# Minibinder variants against a HIRAN domain-containing protein from Brachyspira

Target, the HIRAN domain-containing protein: MNKSTKHTTYIINHEESFKRIIINRNYKTKRYYIDFFVAGYKYNDGKDLIYSLLKNEPINLVHEIANPYDRFAIAIYDKDFVRLGYVPSVISPLISYKLEDKRNRVYAIIKNVKLDAADECKIEIRVFIDIDKKKKRAV

Starting binder: MMSEKDKKALVKKVADALENGESVVDINVEKKDAREASFLIVSVFEDYDGSLEVLFNIKKDKQ

A model of the two together, with the target as the first chain:
């Protein structure tokens, strides 16, 4: 966490805020990533967990297939399988589609942790998506 | 659902940023449009070479 809370570069709506960072080193890699804040977080089992969360730690994305309201709901777990919250519902269909397509490799890390930020902005996740050579559509 | 005008504007903004070699572009959408916009942004990246940071800001639409 390299920025202080007094810096005004955070343009944070009190809702969900997504930042998409696409790094396309060339068309063969097709790698990009998506940054977002953990949504719908619950600190029930891990309110003190945030003190142990470290930048670049891997996290686990779990598709909640049994969710009757949102079949694309993706829960976010830390390395010890403590639930941090969810992928924001507006972006979870995109990530769910990438997870379902076995030609994609999808993995995620903690990008940033800000203890003093509002709860909806405390934990920033980066999801990497490595896209297969099939560039247009699945066969 | 995004209007066709809004889709074209979004695609153009992202495509122009890529073609011009820009490093960052801001995309602001209402929450109701965010799912569709996310797919459109990715589709533009699949058609263009280069790197671009898209700051995807979603506004609450409870009006």
């Amino acid at each position: 966490m390299n920025k202080s809370t007094k810096h005004t570069t955070y343009i944070i709506n009190h809702e969900e805020s997504f930042k998409r960072i696409i790094i396309n080193r060339n068309y063969k890699t097709k790698r990009y990533y998506i940054d977002f804040f953990v949504a719908g977080y619950k600190y029930n089992d891990g309110k003190d967990l945030i003190y142990s969360l470290l930048k670049n730690e891997p996290i686990n994305l779990v598709h909640e297939i049994a969710n009757p309201y949102d079949r694309f709901a993706i829960a976010i777990y830390d390395k010890d399988f403590v639930r941090l919250g969810y992928v924001p519902s507006v972006i979870s269909p995109l990530i769910s589609y990438k997870l379902e397509d076995k030609r994609n490799r999808v993995y995620a890390i903690i990008k940033n942790v800000k203890l003093d930020a509002a709860d909806e902005c405390k934990i920033e996740i980066r999801v990497f998506i490595d896209i297969d050579k099939k560039k247009k559509r699945a066969v | 659902m995004m209007s066709e005008k809004d889709k074209k504007a979004l695609v153009k903004k992202v495509a122009d940023a890529l073609e011009n070699g820009e490093s960052v572009v801001d995309i602001n959408v209402e929450k109701k449009d965010a799912r569709e916009a996310s797919f459109l942004i990715v589709s533009v990246f699949e058609d263009y070479d280069g790197s671009l940071e898209v700051l995807f800001n979603i506004k609450k639409d409870k009006q």

Nothing here has been measured: every structure and every effect on binding is a model's prediction.

Round 1. The starting binder is the first reference, and the mutation is S to D at position 38, in its second helix, where serine grazes target V90, I91 and L94. The mutation compromises predicted affinity for the target and is dropped. The variant cannot be placed reliably, so its contacts are unknown, but a charge is probably costly to bury beside these hydrophobic residues.

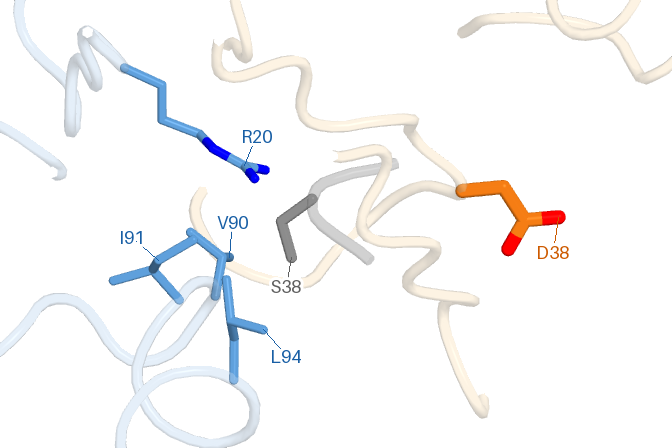
S to D at position 38, overlaid on the reference pose, with the old side chain gray, the new one orange and target R20, V90, I91 and L94 blue. Dashes in these pictures mark polar contacts in a single prediction; the description keeps to bonds found in a majority of the models.

Round 2. The mutation is L to F at position 52, in the binder's second strand, where leucine lightly brushes target I21 and I22. This binder is predicted to be a weaker hit than the reference, so leucine stays. No dependable bound arrangement emerges. A rigid ring may fit this strand position poorly, though there are no contacts to confirm it.

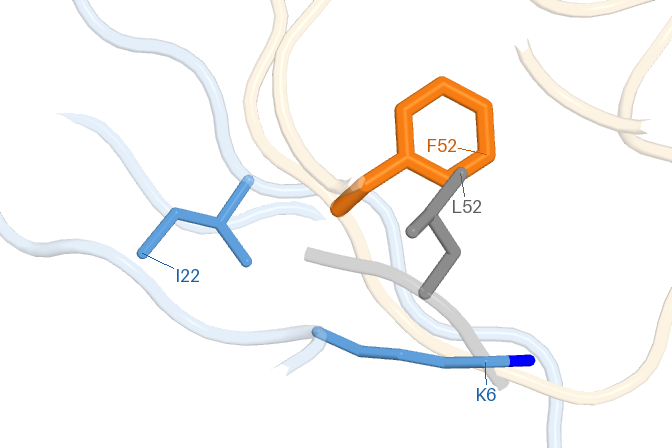
L to F at position 52, shown with target K6 and I22.

Round 3. The mutation is E to I at position 46, in the binder's second helix, where glutamate forms a salt bridge with target K98. The computed verdict is that binding worsens, and the reference stands. The variant's placement is uncertain. Isoleucine cannot pair with a lysine's charge, which makes loss of the salt bridge the likely cost.

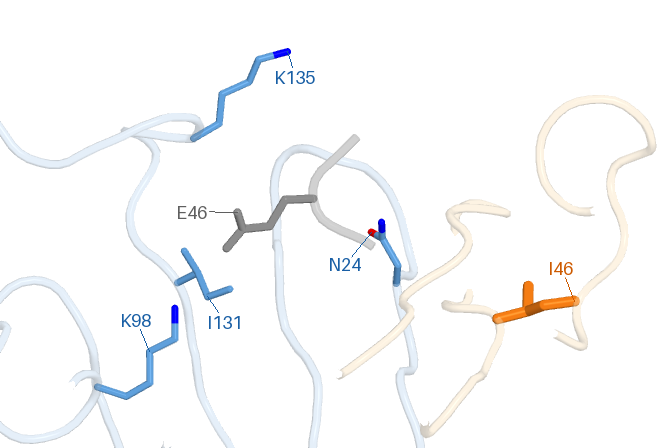
E to I at position 46, overlaid on the reference pose, with target N24, K98, I131 and K135.

Round 4. The mutation is K to P at position 60, in a loop near the binder's C terminus, where lysine has no lasting contact with the target. The predicted consequence is that binding improves, and this variant becomes the reference. Proline makes no lasting contact either, but the pose shifts, bringing binder F45 against target R25 and binder E46 against target I131. Proline restricts the backbone and may steady the end of the neighbouring strand; the local contacts do not explain the gain.

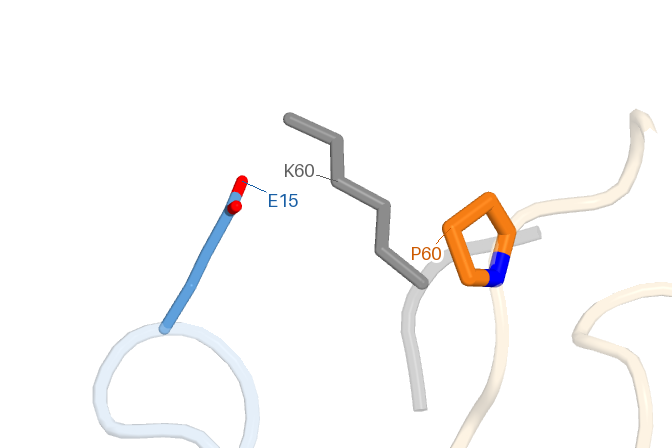
K to P at position 60, shown with target E15.

Round 5. The mutation is F to M at position 45, in the binder's second helix, where phenylalanine rests against target I23 and R25 and has a backbone hydrogen bond to R25. The mutation greatly boosts predicted affinity and is carried forward. Methionine keeps those interactions and also reaches target N24. Binder E46 leaves target I131 to lie against and hydrogen bond with target Y32, while binder D49 gains a hydrogen bond to target Y27. A slimmer, flexible hydrophobic chain probably lets the helix end settle more snugly.

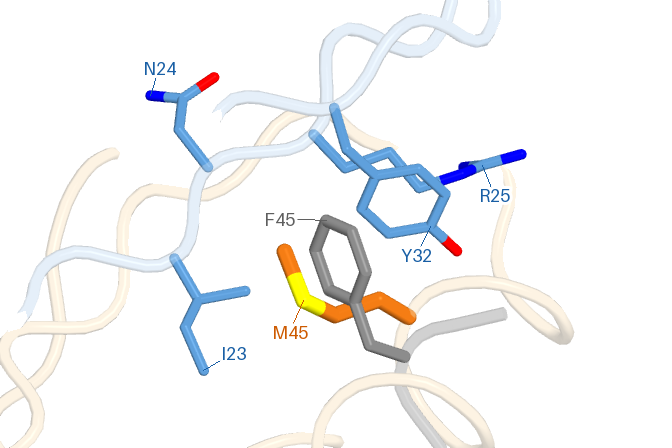
F to M at position 45, shown with target I23, N24, R25 and Y32.

Round 6. The mutation is E to Y at position 46, where the binder's glutamate now combines its salt bridge to target K98 with packing and a hydrogen bond at target Y32. This binder is predicted to be a far weaker hit than the reference and is set aside. It has no trustworthy pose. Tyrosine can hydrogen bond, but it lacks the negative charge, and its ring may be too large for the site.

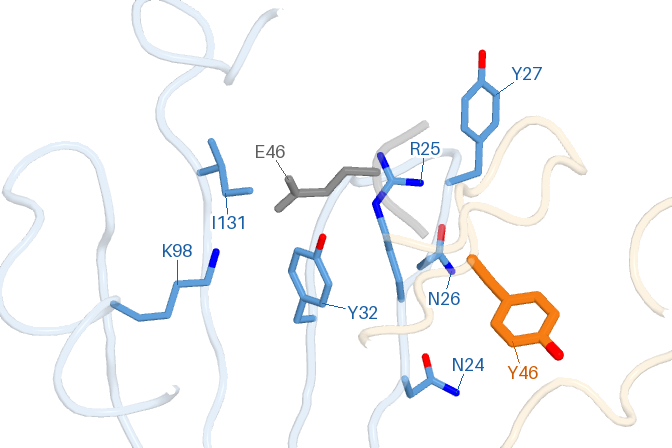
E to Y at position 46, overlaid on the reference pose, with target residues including R25, Y27, Y32 and K98.

Round 7. The mutation is D to Y at position 49, in the loop joining the binder's second helix and second strand, where aspartate touches and hydrogen bonds to target Y27. The modelled verdict is worsened binding, and the reference is unchanged. Tyrosine still touches Y27, without that bond, and the pose moves. Binder M45 meets target Y10, and binder Y48 and G50 gain backbone hydrogen bonds to target Y27 and T8, respectively. Binder K31, A34 and R35 all leave target V90, which likely outweighs those gains.

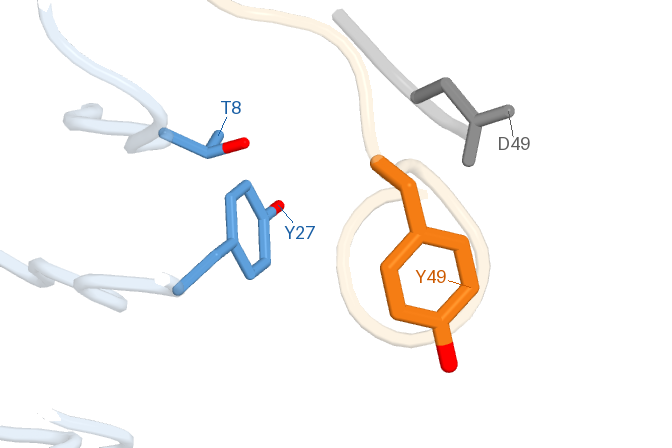
D to Y at position 49, with the earlier binder overlaid on the new pose, beside target T8 and Y27.

Round 8. The mutation is R to W at position 35, in the binder's second helix. Arginine forms a salt bridge with target D70, hydrogen bonds to the backbone of target S89 and lies along target V90 and P93. The expected consequence is that binding worsens, so arginine stays. Tryptophan contacts target F72 and P93, and binder S38 settles against target L94. The new nonpolar contacts apparently cannot repay the lost polar bonds.

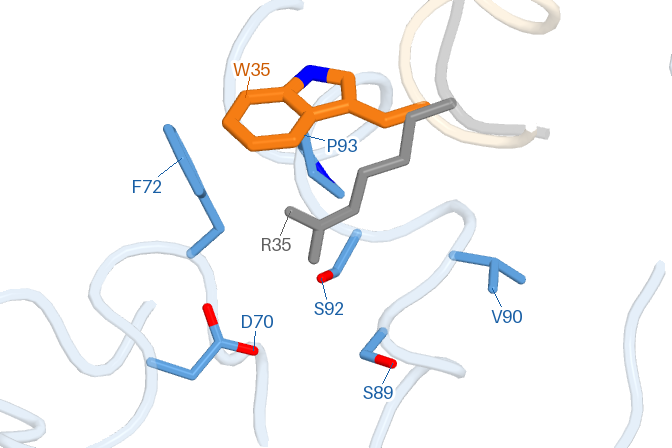
R to W at position 35, shown with target D70, F72, S89, V90 and P93.

Round 9. The mutation is L to Q at position 52, where the binder's leucine now shares a main-chain hydrogen bond with target R25. The mutation compromises modelled affinity and is not kept. The pose changes, and glutamine's backbone pairs with target T9 instead. Binder R35, S38 and M45 gain contacts with target S89, H14 and Y10, respectively, while binder K31 and A34 lose target V90 and binder V42 loses target Y32. Although the original bond uses only backbone atoms, leucine's side chain may help position the strand.

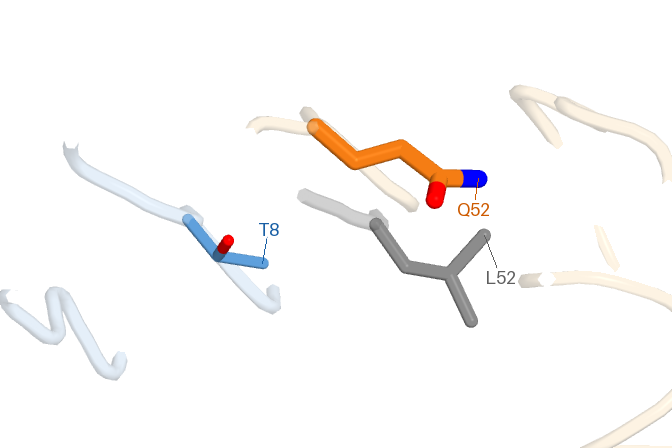
L to Q at position 52, with the earlier binder overlaid on the new pose, beside target T8.

Round 10. The mutation is D to F at position 49, again replacing the binder aspartate that touches and hydrogen bonds to target Y27. This binder is computed to be a far weaker hit than the reference and is discarded. Phenylalanine keeps only the packing with Y27, and the binder shifts. Its R35, S38 and M45 pick up target S89, H14 and Y10, respectively, but its K31 and A34 leave target V90 and its F39 leaves target Y97. As with tyrosine, an aromatic ring here seems to unseat the helix.

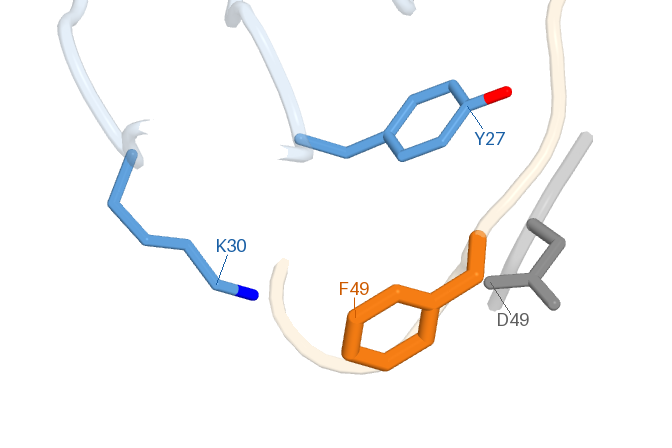
D to F at position 49, with the earlier binder overlaid on the new pose, beside target Y27 and K30.

Round 11. The mutation is D to P at position 49, replacing the same binder aspartate with its contact and hydrogen bond to target Y27. The predicted verdict is improved binding, and this variant becomes the reference. Proline rests against Y27 with no hydrogen bond, so losing that bond is unlikely by itself to explain the aromatic results. Its compact ring probably holds the loop in a shape that suits the target.

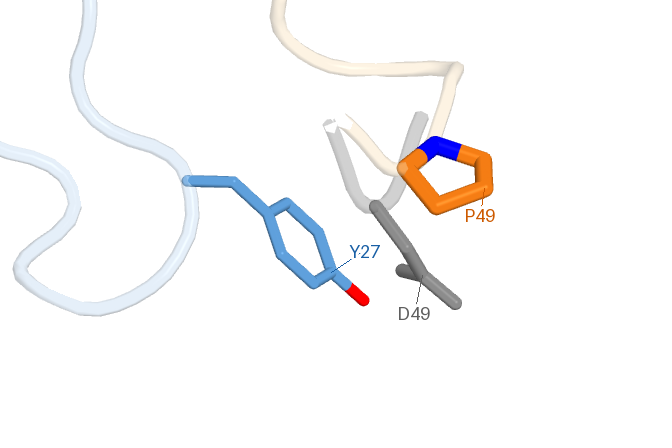
D to P at position 49, shown with target Y27.

Round 12. The mutation is R to D at position 35, where the binder's arginine bonds to target D70 and the S89 backbone and leans on target V90 and P93. The computed consequence is that binding worsens, and the reference stands. Of these partners, aspartate keeps only P93, although binder V42 gains a backbone hydrogen bond to target Y32. The short acid likely lacks arginine's reach and may be repelled by target D70.

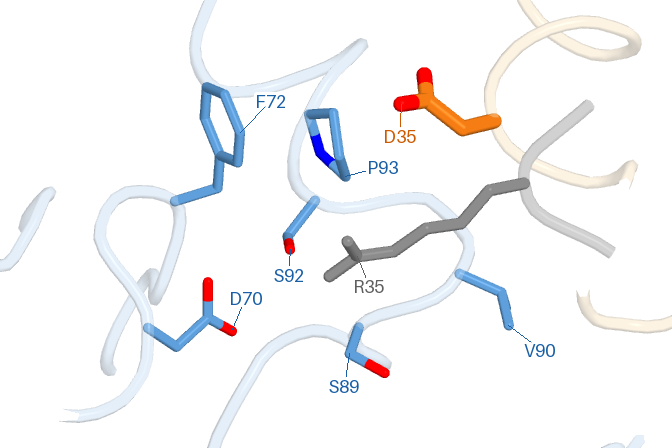
R to D at position 35, shown with target D70, F72, S89, V90 and P93.

Round 13. The mutation is P to S at position 49, where the binder's proline sits against target Y27. The mutation compromises predicted affinity, so proline stays. Serine touches Y27 too, and the contacts do not account for the difference. Its freer backbone is a plausible cause, consistent with proline helping through loop shape.

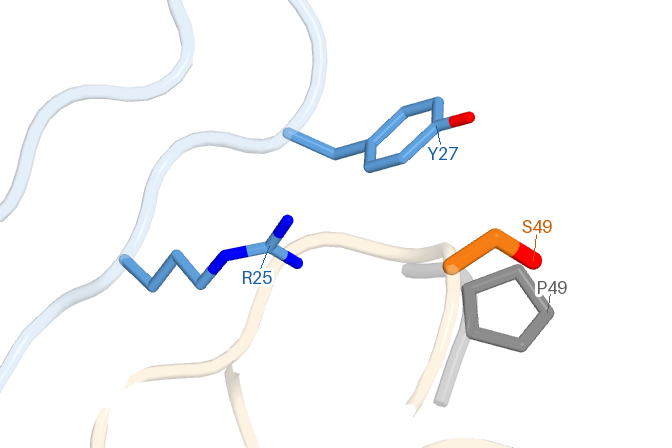
P to S at position 49, shown with target R25 and Y27.

Round 14. The mutation is E to Q at position 46, where the binder's glutamate touches and hydrogen bonds to target Y32 and pairs with target K98. This binder is predicted to be a far weaker hit than the reference and is dropped. Glutamine stays against Y32, now with a backbone hydrogen bond, but the salt bridge is gone. Binder M45, Y48 and V54 gain contacts with target Y32, R25 and I23, respectively, while binder E53 loses its hydrogen bond to target Y33. Since glutamine is close to glutamate in size, this is the clearest sign that charge matters here.

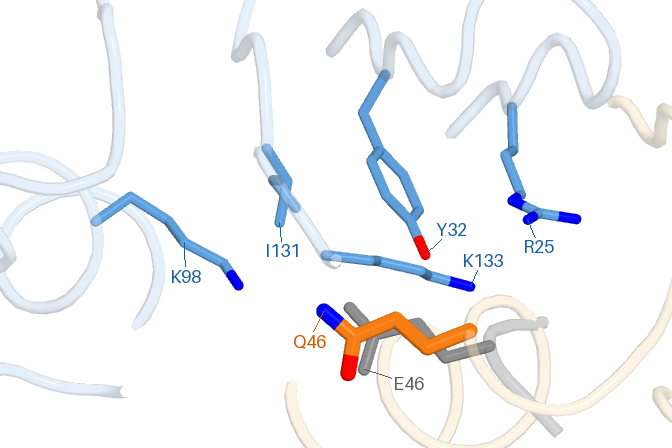
E to Q at position 46, shown with target R25, Y32, K98, I131 and K133.

Round 15. The mutation is V to L at position 42, in the binder's second helix, where valine nestles against target Y32 and L94. The modelled verdict is much worsened binding, and valine stays. Leucine keeps both partners and adds target I131. Binder M45 gains packing and a backbone hydrogen bond with target Y32, binder E46 trades its hydrogen bond to Y32 for a backbone one, and binder E53 loses its hydrogen bonds to target N24 and Y33. The extra bulk probably disturbs the surrounding polar network.

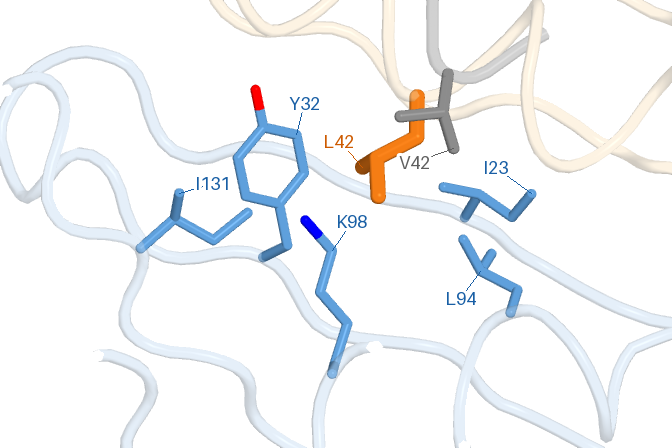
V to L at position 42, shown with target I23, Y32, L94, K98 and I131.

Round 16. The mutation is R to Y at position 35, replacing the binder arginine that engages target D70, S89, V90 and P93. The predicted consequence is that binding worsens sharply, and the reference is retained. Tyrosine touches only P93. Like tryptophan and aspartate, it gives up both the salt bridge and the hydrogen bond to the target backbone, which is the likely shared cause.

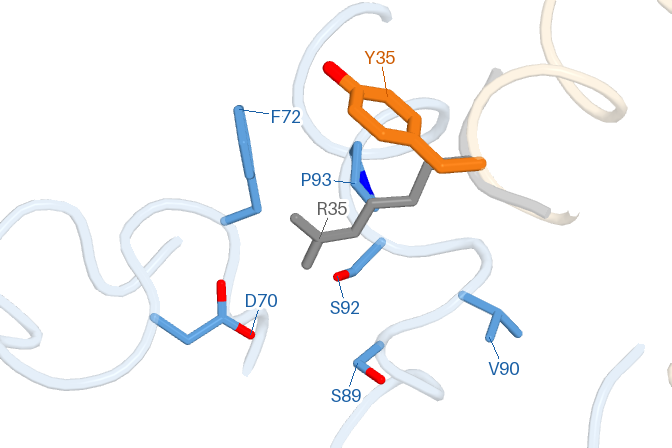
R to Y at position 35, shown with target D70, F72, S89, V90 and P93.

The best design overall carries K to P at position 60, F to M at position 45 and D to P at position 49. It is predicted to bind far better than the start, and its interface is modelled with confidence.

Final binder: MMSEKDKKALVKKVADALENGESVVDINVEKKDAREASFLIVSVMEDYPGSLEVLFNIKPDKQ

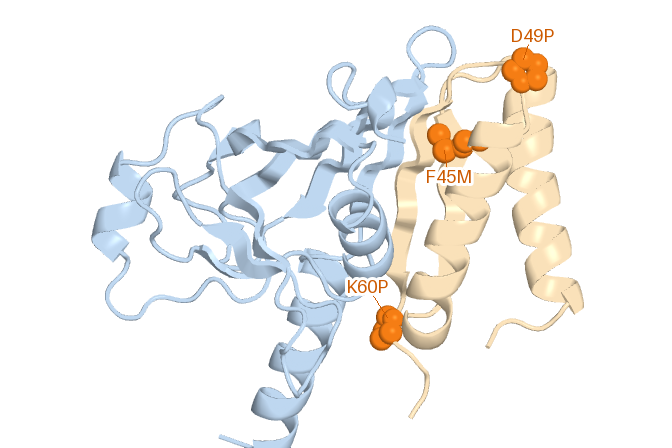
The whole final complex, with the target pale blue, the binder pale orange and the side chains that differ from the start as orange spheres.

The predictions favor a binder that presents a helix and a strand. In the strand, binder L52, V54 and F56 pair through their backbones with target R25, I23 and I21, respectively, and binder E53 hydrogen bonds to target N24 and Y33. Binder L55, F56 and I58 add hydrophobic contacts. Of these positions only 52 is varied, and leucine is preferred there to phenylalanine or glutamine.

In the helix, binder A34, S38, F39 and V42 cover the hydrophobic patch formed by target V90, P93, L94 and Y97, with a charged anchor on either side: arginine at 35 for target D70 and glutamate at 46 for target K98. Flexible methionine is favored at binder position 45, and proline at loop positions 49 and 60. The predictions argue against replacing either anchor, placing an acid at 38, enlarging valine to leucine at 42 or putting an aromatic ring at 49, even where the mutation adds new contacts.